# An antibody Fv against UPF0102 protein A2365_01075

The target is UPF0102 protein A2365_01075 from the Parcubacteria group.

Target sequence: MDGKKKKNNKKLGKIGEEMAEDFLKKKGYDVVDRNFRTKWGEIDLVCRKKDVIIFVEVKTRIGEKFGLPEDAFNKDKMFRLRRNADAYMAFNAKQFSSYKIEGVCIVMDERELDRARRIDHYEDLN

Starting Fv, numbered sequentially along each chain: VH: EVQLVESGGGLVQPGGSLRLSCAASGFTISDYMMHWVRQAPGKGLEWVAYIIPDFGVISYADSVKGRFTISADTSKNTAYLQMNSLRAEDTAVYYCARGKEPKDPYPGYWGQGTLVTVSS VL: DIQMTQSPSSLSASVGDRVTITCRASQSISSALAWYQQKPGKAPKLLIYSASKLQSGVPSRFSGSRSGTDFTLTISSLQPEDFATYYCQQTFNTRPTFGQGTKVEIK

Predicted structure:
């Protein structure tokens, strides 16, 4: 049971990230990096739209039950995201003067775990 | 003077392992981007991996992810590339390179390279 | 990954010629591009960074420019020491890929 759950969660997480990428591309985002890690944490997607770098946190869940913004974007998590974003800007995007932090929540269909019921996009979480 | 000296290359059978070292002098590696770049015989340059030691930032090319591990020992001022599950296509000269300035992404200083040959 | 496509693969030129090499990115990389020179048996040497900025110690006959996703390395008057292979590299993201190279040969 536990091994099947972990395997399904890994598959679900991967599917969710692919859906988030496709969703963002359709909204005119260029995905320029994935899974940027520092010793303090990870940023799921790094995107660009025009002259702005956009750091995106992706969350995947099954069904509608949930405390969306507060669980995904509390003050401590936002602080770590900003620290990692600052590092990315210093190393890879010095020519850009600012960035945005956004969130994408993939709400998967309970009956079809490879199909999203809803995709929520939280812009301007700075 | 900035110097980078690679070592640890040699002949190894497919499936084998090697550990490359990049000994740095004239600067401290801790906040520089330290790259490994390889060049197969008669071929072009291929970026392999980089590390920024103080930030724990590591990145790998898809062709080596899961098989190679980049690391650094700042007390020895040395970067490493642990290469496991080696394949014939990993045969190349492996260069170590440093960003031209601290936290800078452009490889501005290069070592002389060390040859890795993966053959039966 | 961001693909970097160089053109031409090789060219022949005479001393004094104006030489132009192009590199196209598969997506926008802003100005995050470098040019390298490599001679046989030697490590690459950085020539240009940030698309157009000349690295210290590089002769002024080398220049770089950008138009959208197209980047150009120009040698205004080719010298005997400039016969080499040239590579572009994008540094826009955390997977800094190289172009395939352009060999500049003596005519």
């Amino acid at each position: 049971m536990d091994g099947k759950k972990k395997k399904n969660n890994k598959k679900l997480g991967k599917i969710g990230e692919e859906m988030a990428e496709d969703f963002l591309k359709k909204k005119g985002y260029d995905v320029v990096d994935r899974n940027f890690r520092t010793k303090w944490g990870e940023i799921d997607l790094v995107c660009r739209k025009k002259d702005v770098i956009i750091f995106v946190e992706v969350k995947t869940r099954i069904g509608e039950k949930f405390g969306l913004p507060e669980d995904a974007f509390n003050k401590d998590k936002m602080f770590r995201l900003r620290r990692n974003a600052d590092a990315y800007m210093a190393f890879n995007a010095k020519q850009f003067s600012s960035y945005k932090i956004e969130g994408v929540c993939i709400v998967m269909d309970e009956r079809e775990l490879d199909r999203a019921r809803r995709i929520d996009h939280y812009e301007d979480l700075n | 003077e900035v110097q980078l000296v690679e070592s640890g290359g040699g002949l190894v059978q497919p499936g084998g392992s090697l550990r490359l070292s990049c000994a740095a002098s004239g600067f401290t590696i801790s906040d520089y981007m330290m790259h490994w770049v390889r060049q197969a015989p008669g071929k072009g340059l291929e970026w392999v991996a980089y590390i920024i030691p103080d930030f724990g930032v590591i990145s790998y090319a898809d062709s080596v992810k899961g098989r190679f591990t980049i690391s650094a020992d700042t007390s020895k001022n040395t970067a490493y590339l642990q290469m496991n599950s080696l394949r014939a296509e990993d045969t190349a000269v492996y260069y170590c390179a440093r960003g031209k300035e601290p936290k800078d992404p452009y490889p501005g200083y290069w070592g002389q390279g060390t040859l890795v040959t993966v053959s039966s | 990954d961001i693909q970097m496509t160089q053109s031409p693969s090789s060219l022949s030129a005479s001393v004094g010629d104006r030489v132009t090499i192009t590199c196209r990115a598969s997506q926008s990389i802003s100005s995050a591009l470098a040019w390298y020179q490599q001679k046989p048996g030697k490590a690459p040497k950085l020539l240009i960074y940030s698309a157009s900025k000349l690295q210290s110690g590089v002769p002024s006959r080398f220049s770089g420019s950008r138009s959208g996703t197209d980047f150009t390395l120009t040698i205004s008057s080719l010298q005997p020491e400039d016969f080499a292979t040239y590579y572009c590299q994008q540094t826009f993201n955390t997977r800094p890929t190289f172009g395939q190279g352009t060999k500049v040969e003596i005519k």

All structures and binding outcomes here come from a model's predictions, not from measurements.

## CDR-L3 and its neighbours

What does light Asn93→His do? Predicted affinity falls steeply. Asn93 hydrogen-bonds to the target's Val32 backbone and Asn92 and rests against its Asp33. With histidine, no reliable complex emerges, perhaps because the ring needs too much room.

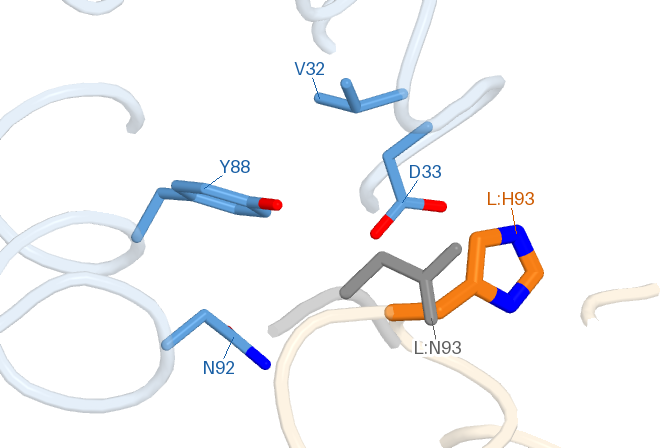
Light Asn93→His near target Val32, Asp33 and Asn92, with the old side chain gray, the new orange and the target blue. The close-ups each come from a single predicted structure, whose polar contacts are dashed; the discussion ignores those that don't recur across predictions.

How do heavy Gly56→Ile and light Thr91→Ile fare together? The mutant ranks lower. Ile56 lies against target Lys39, which glycine only grazes, while Ile91 loses threonine's faint contact with target Asn92. These small shifts do not clearly explain the drop.

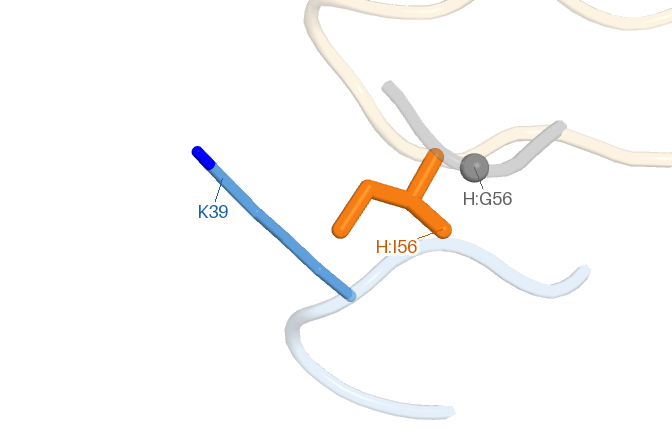
Heavy Gly56→Ile beside target Lys39.

What follows from light Ser30→Trp with light Phe92→Glu? The pair is predicted to bind worse. Trp30 gains contact with target Arg48 and Phe96. Glu92 forms a salt bridge to Arg48 but gives up packing on target Val32 and Phe96, and light Ser28 loses its hydrogen bond to Arg48. A charge may be a poor substitute on this hydrophobic patch.

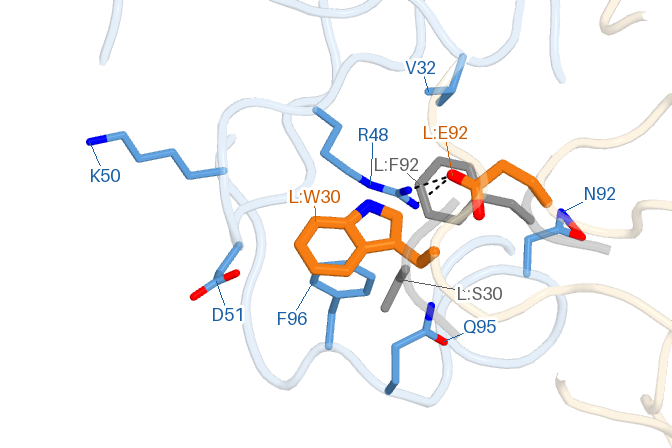
Light Ser30→Trp and Phe92→Glu around target Val32, Arg48 and Phe96.

What about heavy Asp104→Gln with light Thr94→Lys? This mutant is far inferior by the score. Neutral Gln104 forfeits the salt bridge to target Lys94. Light Lys94 reaches the backbone of target Arg34 and Asn35, but loses one of threonine's hydrogen bonds to target Asp33 and its packing on Phe36 and Tyr88. Either loss could matter.

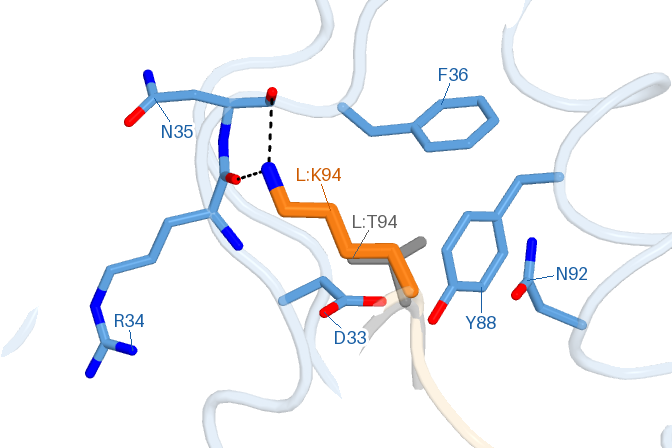
Light Thr94→Lys among target Asp33, Arg34, Asn35, Phe36 and Tyr88.

## CDR-H2

How does the Fv respond to heavy Tyr50→Lys plus heavy Phe55→Thr? It ranks far lower, with no dependable binding geometry. Tyr50 only brushes target Asn92, whereas Phe55 pairs its backbone with target Lys39 and nestles against Trp40 and Phe91. Losing that aromatic packing is a plausible cause, though the new lysine may contribute.

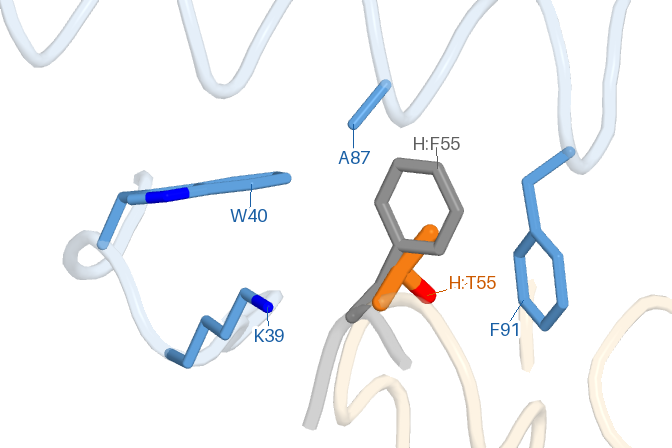
Heavy Phe55→Thr near target Lys39, Trp40 and Phe91.

And heavy Gly56→Gln? Predicted affinity holds about level, so the starting design remains the current lead. Like isoleucine, glutamine adds contact with target Lys39, apparently to little benefit.

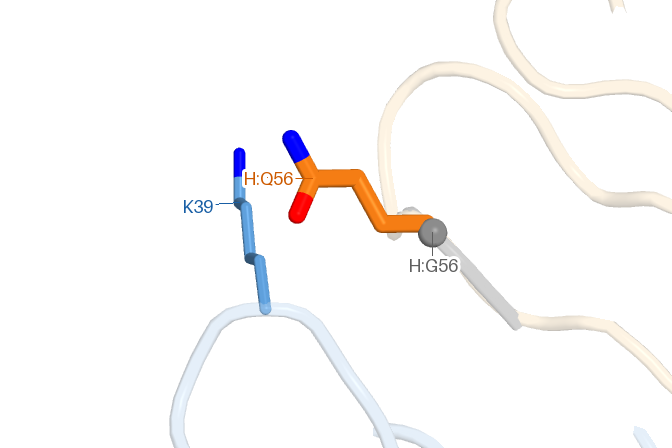
Heavy Gly56→Gln beside target Lys39.

## CDR-L1 and CDR-L3

What happens with light Ala32→Ser and light Asn93→Ser? Predicted affinity rises, and this mutant becomes the current lead. Ser32's hydroxyl turns a glancing contact with target Gln95 into a hydrogen bond. Ser93 keeps only the backbone bond to target Asn92, while light Phe92 gains contacts with target Ile53 and Asn92, and heavy Met33 meets target Phe91. The credit cannot be divided between the serines.

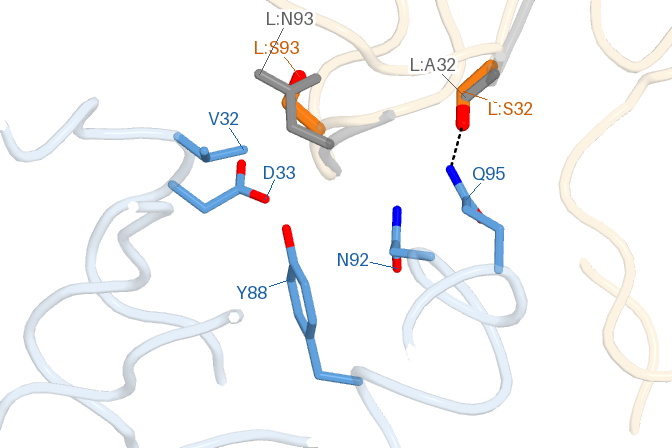
Light Ala32→Ser and Asn93→Ser near target Val32, Asn92 and Gln95.

What is the effect of light Ile29→Asp? The mutant is predicted to bind much worse. Isoleucine hardly reaches the target, and aspartate adds a salt bridge and a backbone hydrogen bond to target Arg48. However, light Ser30 stops packing on target Gln95 and Phe96, and light Phe92 loses its bond to target Asn92. Ile29 may support the loop's shape from within.

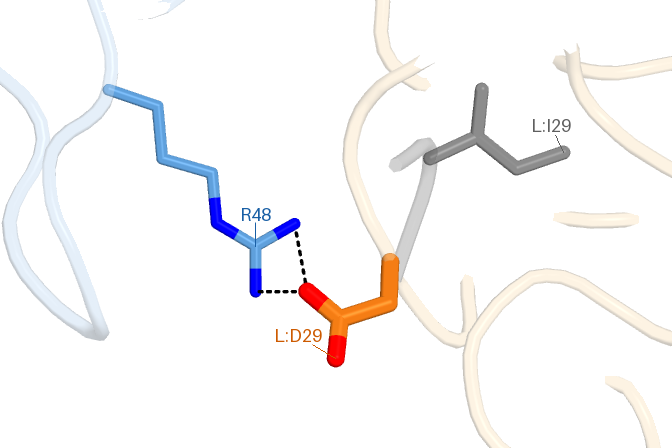
Light Ile29→Asp beside target Arg48.

Where do heavy Asp31→Glu and light Ser93→Tyr leave the design? It ranks far lower, and the model cannot place it with confidence. Asp31 in CDR-H1 only skims target Phe91, while Ser93 bonds through its backbone to target Asn92. The pair alone cannot show which change is responsible.

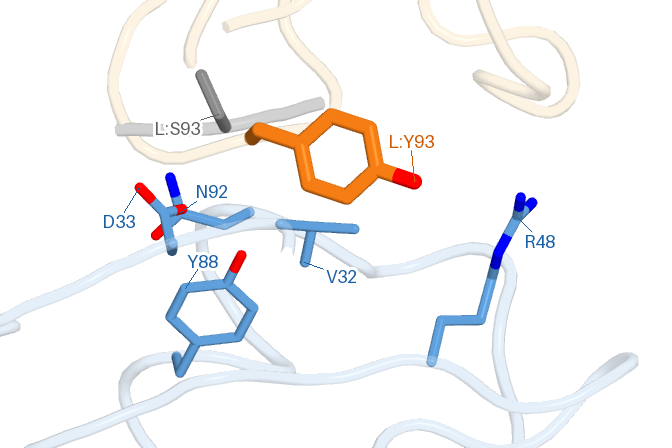
Light Ser93→Tyr near target Val32, Asp33 and Asn92.

What does light Ser93→Tyr do by itself? Predicted affinity again falls sharply, with no reliable complex, so the tyrosine is enough to account for the previous result. Histidine and tyrosine both fare badly here while asparagine and serine fit, suggesting little space beside target Val32 and Asn92.

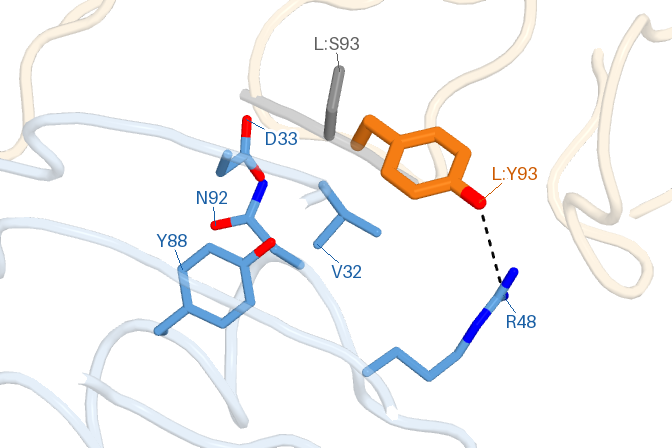
Light Ser93→Tyr alone, near target Val32, Tyr88 and Asn92.

How does light Phe92→Leu compare? It is superior by the score and becomes the current lead. Leucine keeps the packing on target Val32 and Phe96, lets go of Arg48 and Ile53, and moves its backbone hydrogen bond from target Asn92 to Tyr88. Light Gln27 gains contact with target Asp30, though light Ser28 loses its bond to Arg48. A smaller hydrophobic group may seat the loop better.

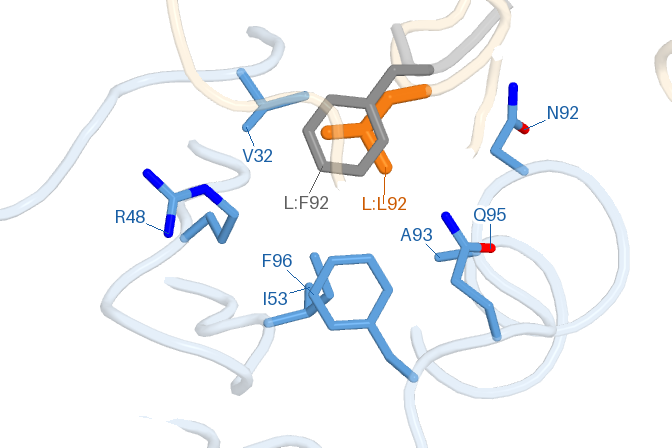
Light Phe92→Leu among target Val32, Arg48, Ile53 and Phe96.

## Around target Phe91 and the CDR-L1 edge

What comes of heavy Met33→Tyr with heavy Pro105→Met? The mutant ranks far lower and yields no trustworthy pose. Both original residues press against target Phe91 from CDR-H1 and CDR-H3. Larger side chains may crowd that ring, and removing proline may loosen its loop.

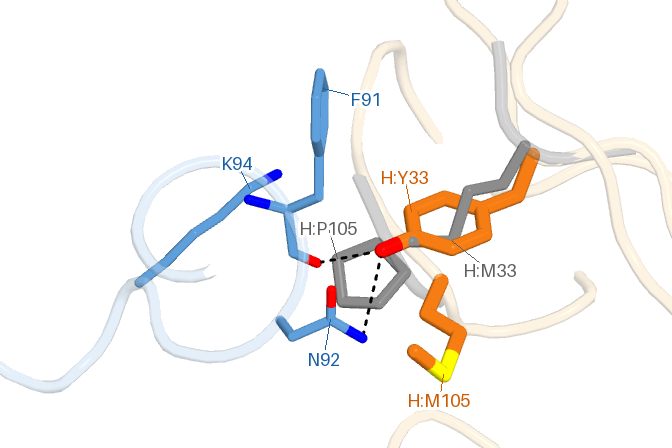
Heavy Met33→Tyr and Pro105→Met around target Phe91, Asn92 and Lys94.

How about light Gln27→Lys and light Ser31→Leu? Predicted affinity falls. Lys27 keeps the hydrogen bond to the target's Val31 backbone, but loses contact with Asp30 and brings positive charge near target Arg34. Position 31 stays at the fringe of target Gln95, and light Ser28 regains its bond to target Arg48. Repulsion is a possible explanation.

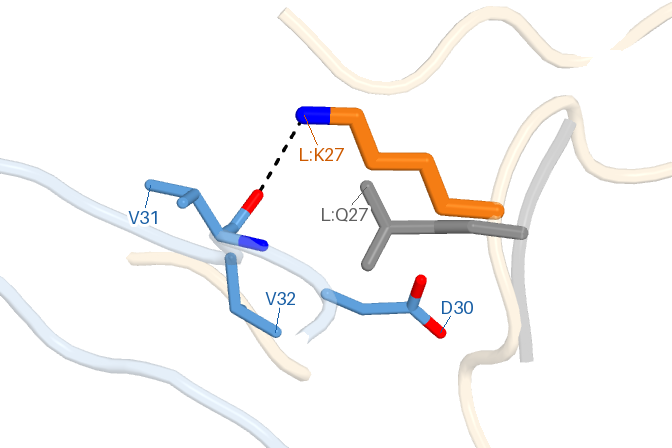
Light Gln27→Lys beside target Asp30, Val31 and Val32.

What results from heavy Ile52→Leu with light Pro96→Phe? The pair is predicted to bind better, and both changes enter the current lead. Leu52 packs on target Phe91 as isoleucine does, and light Phe96 only just reaches target Asn92, so any gain may be indirect. Heavy Asp104 regains its salt bridge to target Lys94, light Leu92 meets target Ala93, and light Ser93 bonds to the target's Val32 backbone instead of Asn92. Heavy Lys103 and light Thr94 each lose a contact.

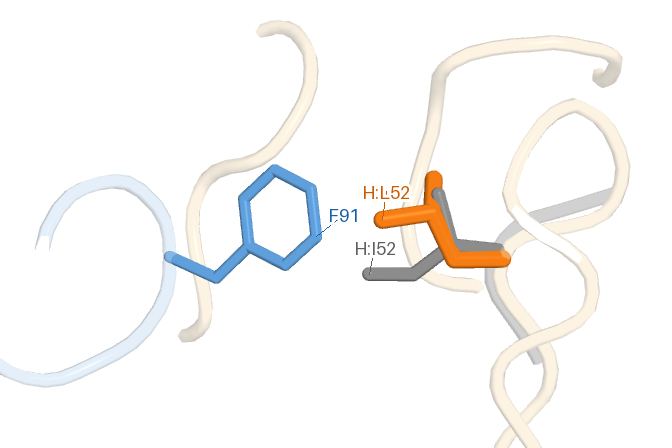
Heavy Ile52→Leu against target Phe91.

## CDR-H2 at target Lys39 and Trp40

What does heavy Phe55→Ile bring? The mutant is inferior by the score. Isoleucine preserves the backbone pairing with target Lys39 and still touches Trp40 and Phe91, but heavy Asp54 loses its backbone bond to Lys39. A flat ring may fit between these aromatics better than a branched chain.

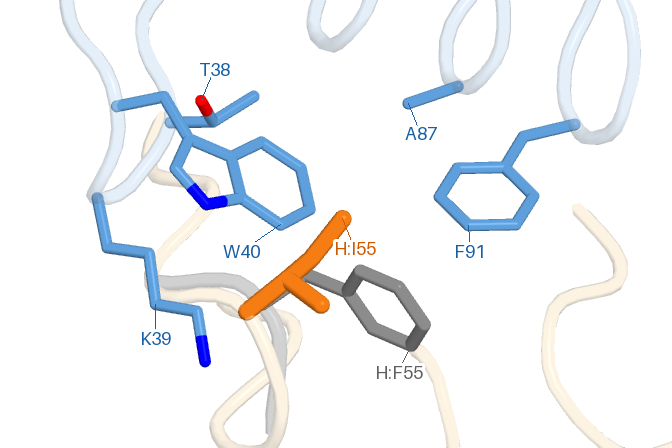
Heavy Phe55→Ile near target Lys39, Trp40 and Phe91.

And heavy Phe55→Leu with light Ser32→Ala? This mutant ranks lower. Leucine likewise keeps position 55's contacts while heavy Asp54 loses its bond to target Lys39. Light Ala32 cannot hydrogen-bond to target Gln95, and light Ser30 also lets go of it. New contacts, including heavy Tyr106 with Gln95, apparently do not compensate.

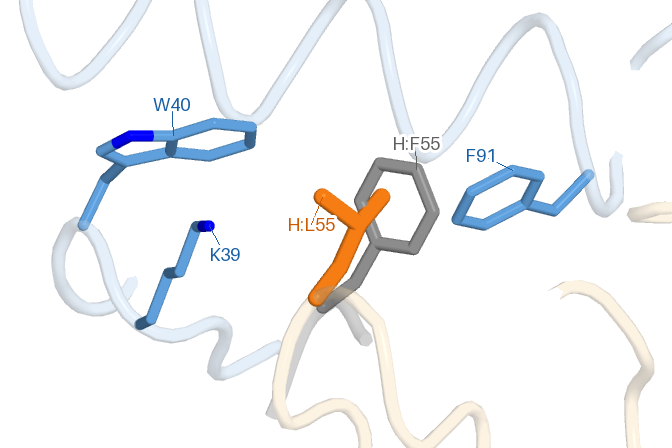
Heavy Phe55→Leu near target Lys39, Trp40 and Phe91.

## What the target wants

The best design carries heavy Ile52→Leu and light Ala32→Ser, Phe92→Leu, Asn93→Ser and Pro96→Phe. It ranks far higher than the start, with a confidently predicted interface.

Final sequence: VH: EVQLVESGGGLVQPGGSLRLSCAASGFTISDYMMHWVRQAPGKGLEWVAYILPDFGVISYADSVKGRFTISADTSKNTAYLQMNSLRAEDTAVYYCARGKEPKDPYPGYWGQGTLVTVSS VL: DIQMTQSPSSLSASVGDRVTITCRASQSISSSLAWYQQKPGKAPKLLIYSASKLQSGVPSRFSGSRSGTDFTLTISSLQPEDFATYYCQQTLSTRFTFGQGTKVEIK

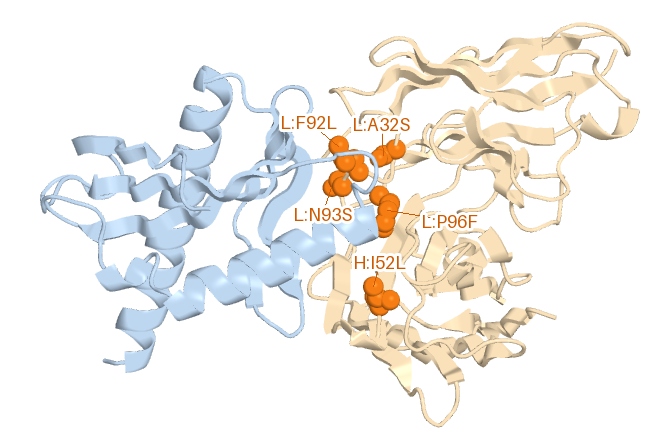
The final complex, with the target pale blue, the binder pale orange and the changed side chains as orange spheres.

On the heavy chain, the predictions favor surrounding target Phe91 with Met33, Leu52, Lys103 and an aromatic Phe55, which also meets target Trp40. They keep Asp54 and Phe55 bonded to target Lys39, Val57 against target Phe36 and Thr38, and acidic Asp104 opposite target Lys94.

On the light chain, they favor a medium hydrophobic residue at 92 for target Val32 and Phe96, a small polar one at 93, and Thr94 bonded to target Asp33. Serines at 30 and 32 engage target Gln95, and neutral Gln27 sits by target Asp30.

The predictions disfavor rings at light 93, aspartate at light 29 and the non-aromatic replacements tried at heavy 55. Paired changes also suggest caution with extra bulk around target Phe91, positive charge near target Arg34, and salt bridges to target Arg48 that come at the cost of packing.